# Tuning a minibinder against a cupin domain

The target, a cupin type-2 domain-containing protein from Actinomycetes: MVVAVDADGKSFVASDETIPDTGCLWIDDPKTNQAWLDTIDAQRIFRPAQPPVGGAAWYLSELPARKGMQSDDNAAPGMDSRGFHVTKTVDFVFILRGTVLLDLDRDTVELNGGDAVVLQGANHAWRNPTDGPARLLDVLMSRSK

The starting design, a 93-residue minibinder: DKELMRKIREAIRSALEAIKNSPPDENLVFHVELLKIDDEDIPRWMDMKYNGKSGKLRLFLKNHKGEVLAWIILKIKRDEKGNIEAEPYFPPS

Here is the predicted structure of the unmutated complex.
């Protein structure tokens, strides 16, 4: 559901669509510097390499059973061969379902459904050691600094 | 921009056709110019890498400096008749 404000400053429901199981839910761009991503079709397909400056990106993501972020096949921009990566973002991650391992430089942490984690420009990788898929809600906030 | 999205869709469709007509498990690489615009916020090139063993196609939209602006992974599946399907895959951030 998307709520907007009309020309009279009144709130209303602008759209109410069933969201996909995975995908980009929303990209917030206060300066419209990635206007080509404004269409719902582009947002459902493409991920910005970084959220718009001063903005955010909101994803439903999945890590399949017995998978990690390692290898070129799962690689986002800037990932190493073990799936470790850093973004210039603050990430608010909620585990919707399943279990993941969060690999950090100094630690490895198990996260289960209902757990939340904040990543502040942190080098990390995801692994799913279980027989079921893991589903995550990822909110990436642009770092203003 | 309608023209940018048209060129992106055409490049993807052409890559999918090449994948369909290639031997199974063959790796493919594509480099396509989109718009001839020197603007850091506008995609100029699309690079695509297909891993034939995993069936994943990685797409990168790059500006004129080669910086990645946007990306996606497509999972490619073949049916028994040799037809292909592509669906987006969203790994965790």

The site includes a helical patch around target W36 and I45, with F46 beside it, and a stretch at target R47 and A49 that pairs with the binder's fourth strand. The binder's middle strands face a loop around target D73, and its tail reaches target E62, W126 and D138. Mutations always refer to the binder. All structures and binding effects here are computed, and none has been tested experimentally.

## The tail and the target's D73 loop

The first mutant is R58K+I72Y+P92M. Binder R58 hydrogen-bonds to the backbone of target D72, I72 rests on target I45 and F46, and P92 sits among target E62, L63, W126 and L136. With these mutations, the modeled complex seems far more loosely bound. No reliable pose emerges, so the cause is unclear, though replacing a compact, rigid proline could disturb the tail.

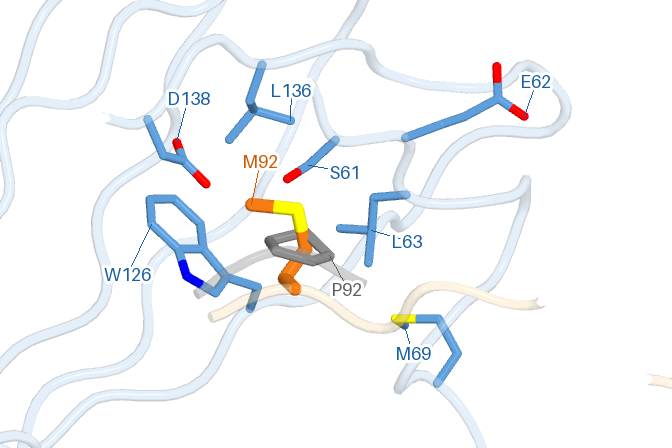
P92M near target L63, W126 and L136, with the old side chain gray, the new one orange and target residues blue. Here and below, any dashes link polar atoms that lie close in one sampled model; a bond that most other predictions lack is treated as absent in the text.

S54K changes a binder loop serine that hydrogen-bonds to target D73. Predicted affinity stays about where it was. The lysine forms a salt bridge with target D73 and a hydrogen bond to target S71, perhaps just trading one polar interaction for others of similar worth.

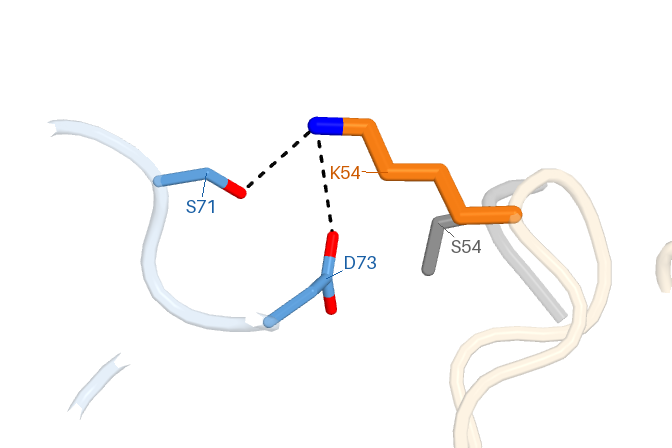
S54K with target S71 and D73.

L4F+S54N changes the same serine and a first-helix leucine lying against target W36. For this binder, the pair is predicted to be roughly binding-neutral. F4 still meets target W36, while N54 only grazes target D73. Binder N51 and M5 lose contacts, but binder K56 gains a salt bridge to target D73, which may compensate.

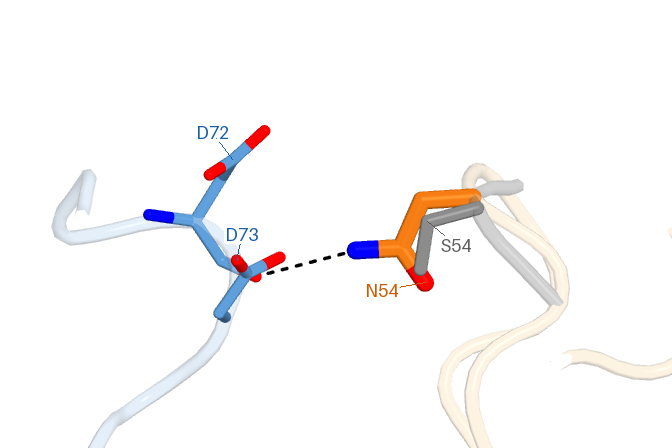
S54N with target D72 and D73.

## The fourth strand and the tail

In L4M+A70I+P91R, binder L4 starts against target W36 and A70 against target W36 and F46. Binder P91 touches target M69, and its backbone hydrogen-bonds to target R47. Under these mutations, predicted binding is worse. The model finds no convincing pose; crowding at position 70 and a floppier tail are both possible causes.

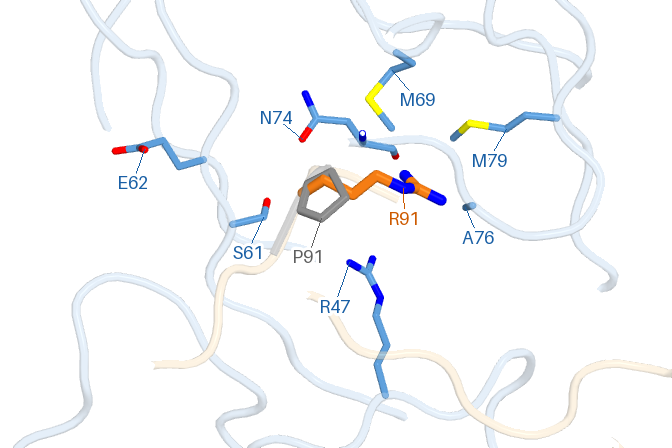
P91R with target R47, E62 and M69.

L69W+P91N+P92M replaces both tail prolines, with their contacts around target R47 and W126, and the leucine whose backbone pairs with target A49. The modeling suggests that this loosens binding relative to the best design so far. Again the pose is uncertain. Every mutant lacking a tail proline has fared poorly, although each carries other changes.

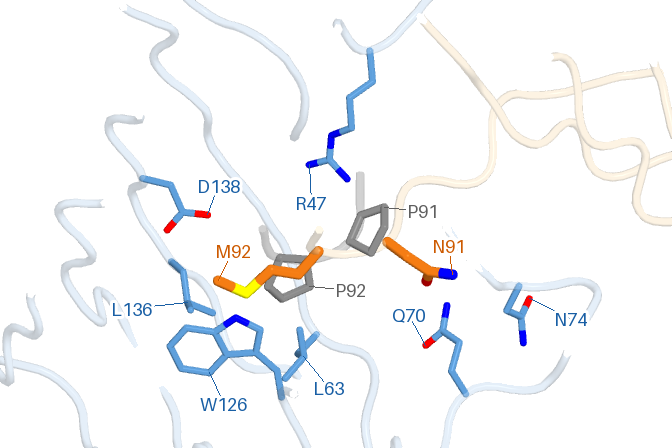
P91N+P92M with target R47, L63, W126 and D138.

L69Y alone changes the binder residue paired with target A49. Predicted binding holds about steady. Tyrosine keeps the hydrogen bond, as expected for an interaction made by the backbone.

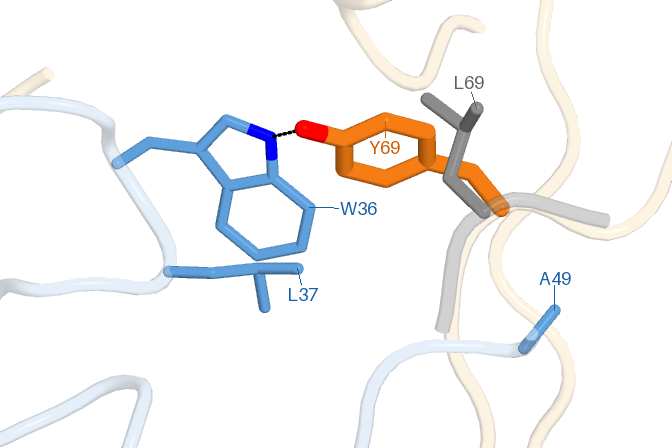
L69Y with target W36, L37 and A49.

Next door, V68T alters a binder valine resting on target P77. The modeled complex seems about as tightly bound. Threonine, similar in shape, keeps that contact, so the spot appears to tolerate a hydroxyl group.

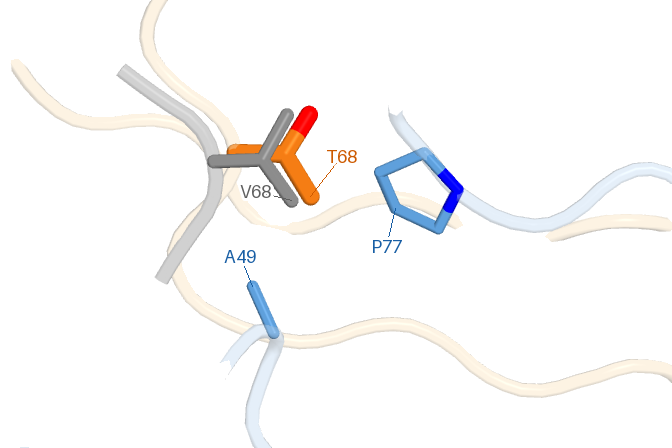
V68T with target A49 and P77.

D41N+A70I+P88E combines three positions: binder D41 brushes target N33 and W36, A70 touches target W36 and F46, and P88 has no lasting contact. Predicted affinity falls. E88 reaches target I45, but I70 keeps only target F46, which binder L61 no longer touches. The branched isoleucine may displace its neighbor, though its effect is not isolated.

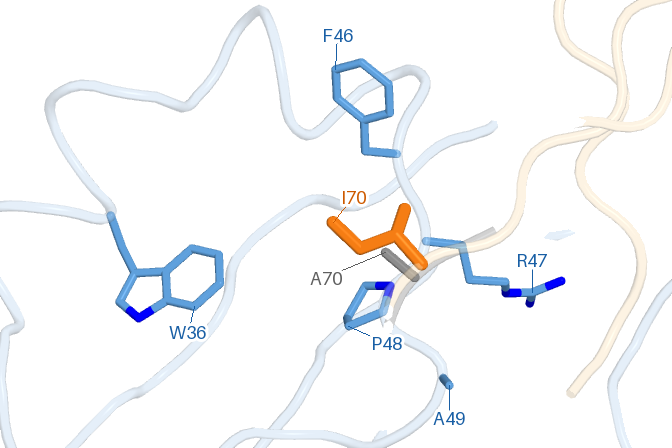
A70I with target W36, F46 and R47.

L69F+Y89F changes the partner of target A49 and a tail tyrosine that lies on target P64 and hydrogen-bonds to the backbone of target E62. The pair is predicted to help binding and becomes the best design so far. F69 preserves the strand pairing, while F89 gives up the hydrogen bond and lies against target E62 and P64. Closer packing might contribute, but the contacts do not clearly explain the gain.

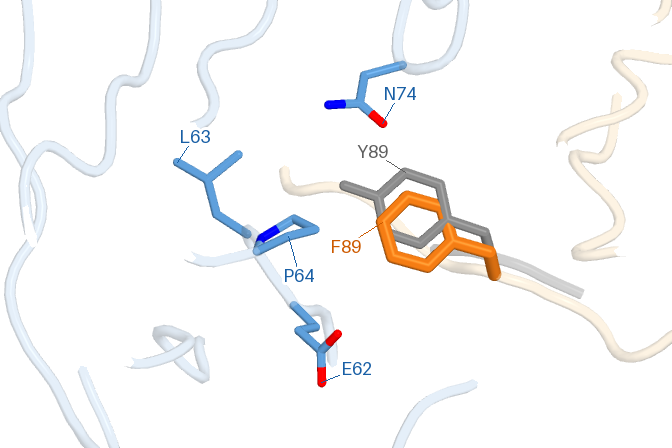
Y89F with target E62, L63 and P64.

## Around target W36 and F46

L4Y+L59W is made on this new background, where binder L4 has no lasting contact and L59 touches target F46. Predicted binding is worse. Y4 finds no partner, and W59 reaches target I45 as well as F46. The large rings may strain the binder's own packing, so added contact need not help.

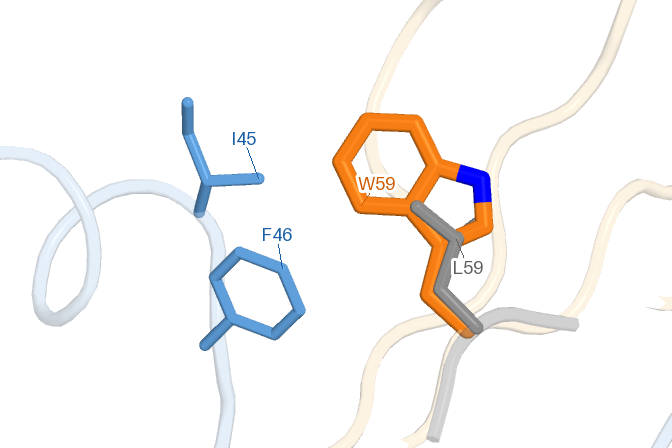
L59W with target I45 and F46.

I42L changes a binder loop residue with no steady hold on the target. The model suggests essentially no change in binding. Leucine makes no lasting contact either, consistent with a conservative swap outside the interface.

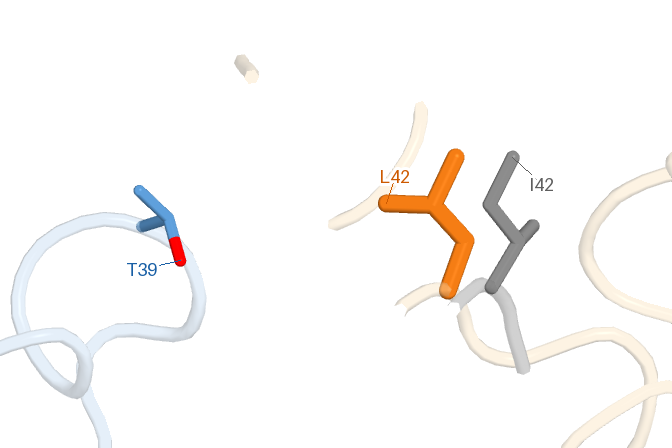
I42L near target T39.

In D41V+K56R+L61Q, binder D41 has no stable partner, K56 touches target D73 and hydrogen-bonds to target N74, and L61 rests on target F46. Predicted binding is about level. V41 stays unengaged, and R56 keeps target D73 but loses the hydrogen bond. Q61 still reaches target F46, which suggests that length can partly stand in for hydrophobicity here.

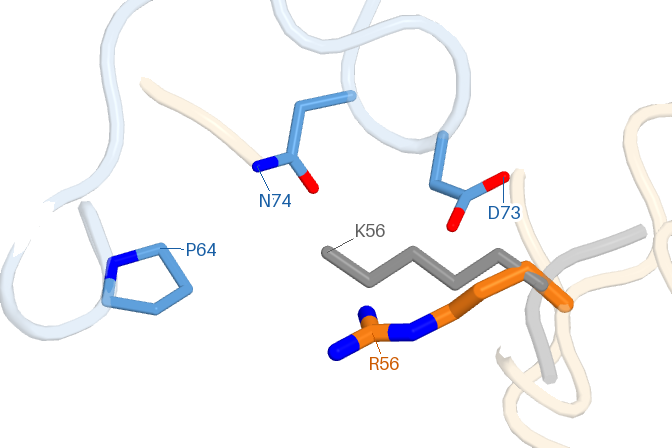
K56R with target P64, D73 and N74.

I8L+V68F alters binder residues touching target F46 and P77, respectively. The modeled complex seems just about as tightly bound. Both contacts survive and F68 adds target A49, but binder W71 shifts from target P77 to A75, so the changes may cancel.

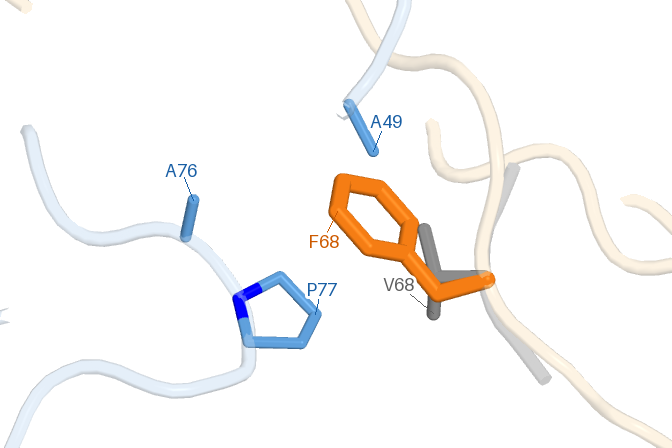
V68F with target A49, A76 and P77.

## The hydrophobic patch and the tail

In D1G+I72G+F89Y, binder D1 grazes target D38, T39 and D41, I72 rests on target F46, and F89 lies against target E62 and P64. Predicted affinity rises, and all three mutations carry forward. G1 makes no steady contact, G72 only skims target I45 and F46, and Y89 regains its hydrogen bond to target E62. Binder L4, L61 and F69 now meet target W36. Removing bulk at 72 may let the surfaces settle together, though no single mutation can take the credit.

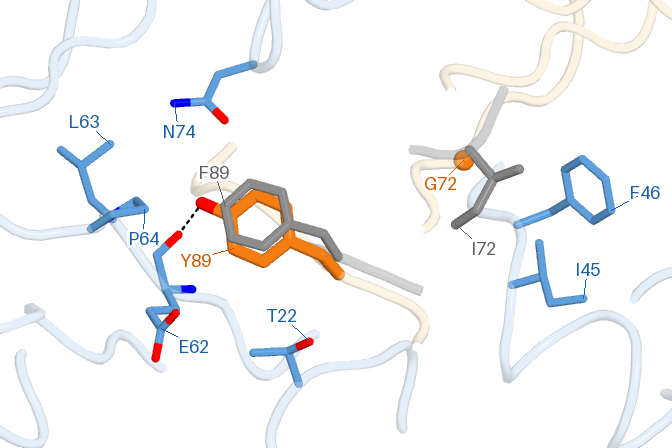
I72G+F89Y with target I45, F46, E62 and P64.

L61A+A70V shrinks a binder residue touching target W36 and F46 and enlarges one touching target W36 and L37. For this binder, the pair is predicted to hinder binding severely. A61 loses its hold, while V70 spreads to target F46, R47 and P48. A cavity at 61, crowding at 70, or both could be responsible.

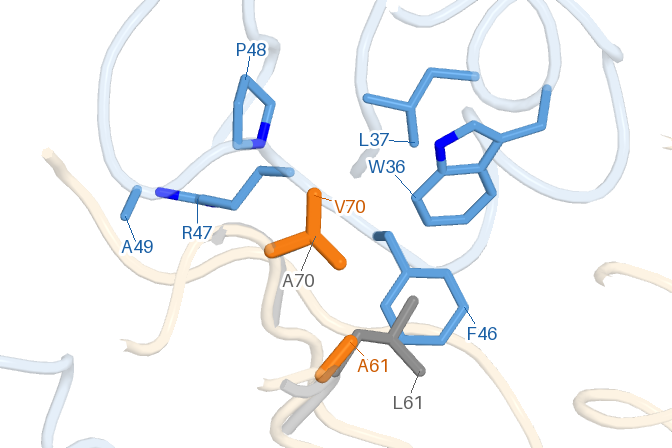
L61A+A70V with target W36, F46 and P48.

F69L replaces a binder ring that touches target W36 while its backbone pairs with target A49. Predicted binding is better, making this the best design so far. Leucine keeps the pairing and lets go of target W36, while binder M46 gains contact with target F46. Since tyrosine was neutral earlier and phenylalanine was part of a gain, the preference here probably depends on the surrounding residues.

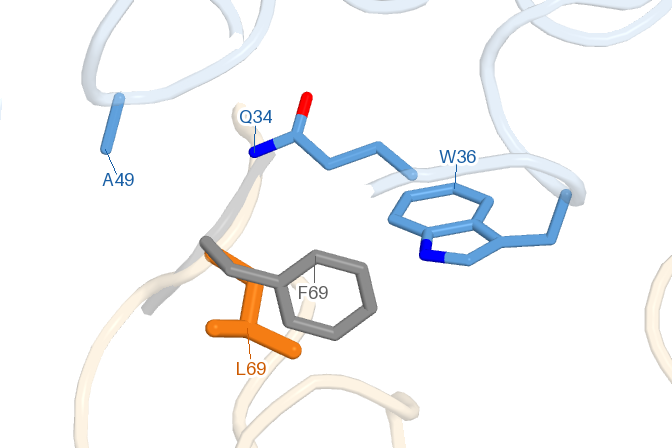
F69L with target Q34, W36 and A49.

I8F+Y89M changes a binder helix residue on target F46 and the tyrosine held by target E62 and P64. The modeled complex suggests looser binding. F8 adds target A42, but M89 has no lasting contact, and binder S93 loses a hydrogen bond to target D138. A less secure tail is a plausible cause, although F8 may also contribute.

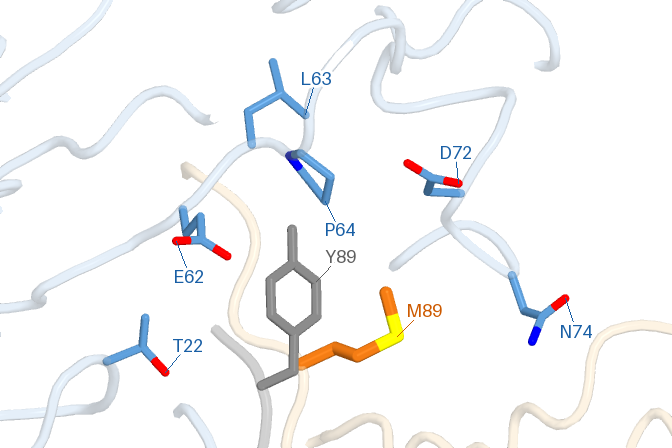
Y89M with target E62, L63 and P64.

## The whole interface

The best design overall is the one reached with F69L: GKELMRKIREAIRSALEAIKNSPPDENLVFHVELLKIDDEDIPRWMDMKYNGKSGKLRLFLKNHKGEVLAWGILKIKRDEKGNIEAEPYFPPS

Positions 69 and 89 have reverted, so it differs from the start only by D1G+I72G, yet it is predicted to bind far better, with a confidently modeled interface. Binder P88 and F90 now reach target R44 and I45, perhaps using room left by I72. Neither glycine was tried alone.

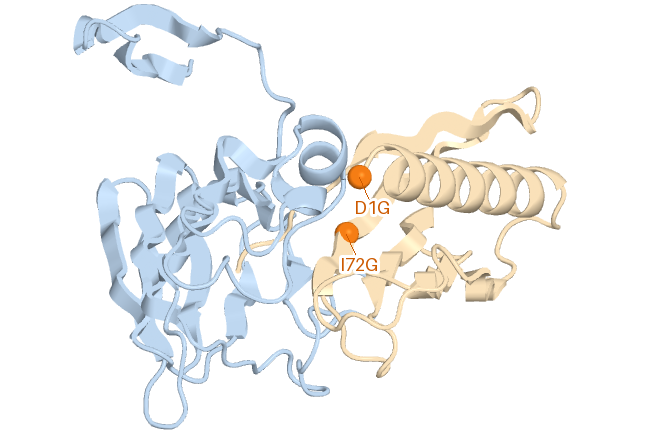
The final complex, with the target pale blue, the binder pale orange and the changed positions as orange spheres.

## What this target wants from a binder

The predictions favor covering target W36 and F46 with medium-sized hydrophobic side chains at binder positions 4, 8, 59 and 61, alongside a small alanine at 70 and glycine at 72. Binder L69 and W71 supply backbone pairing with target A49 and R47. In the tail, the models favor an aromatic ring at 89, followed by F90, P91, P92 and S93, whose hydrogen bonds reach target R47, H85, H124 and D138. Binder positions 54 and 68 appear tolerant of varied side chains.

The changes to avoid are replacing the tail prolines, enlarging 59, 70 or 72, shortening 61 to alanine, and losing the ring at 89. Each appears only in combinations predicted to weaken binding, so these are cautions drawn from groups of mutations.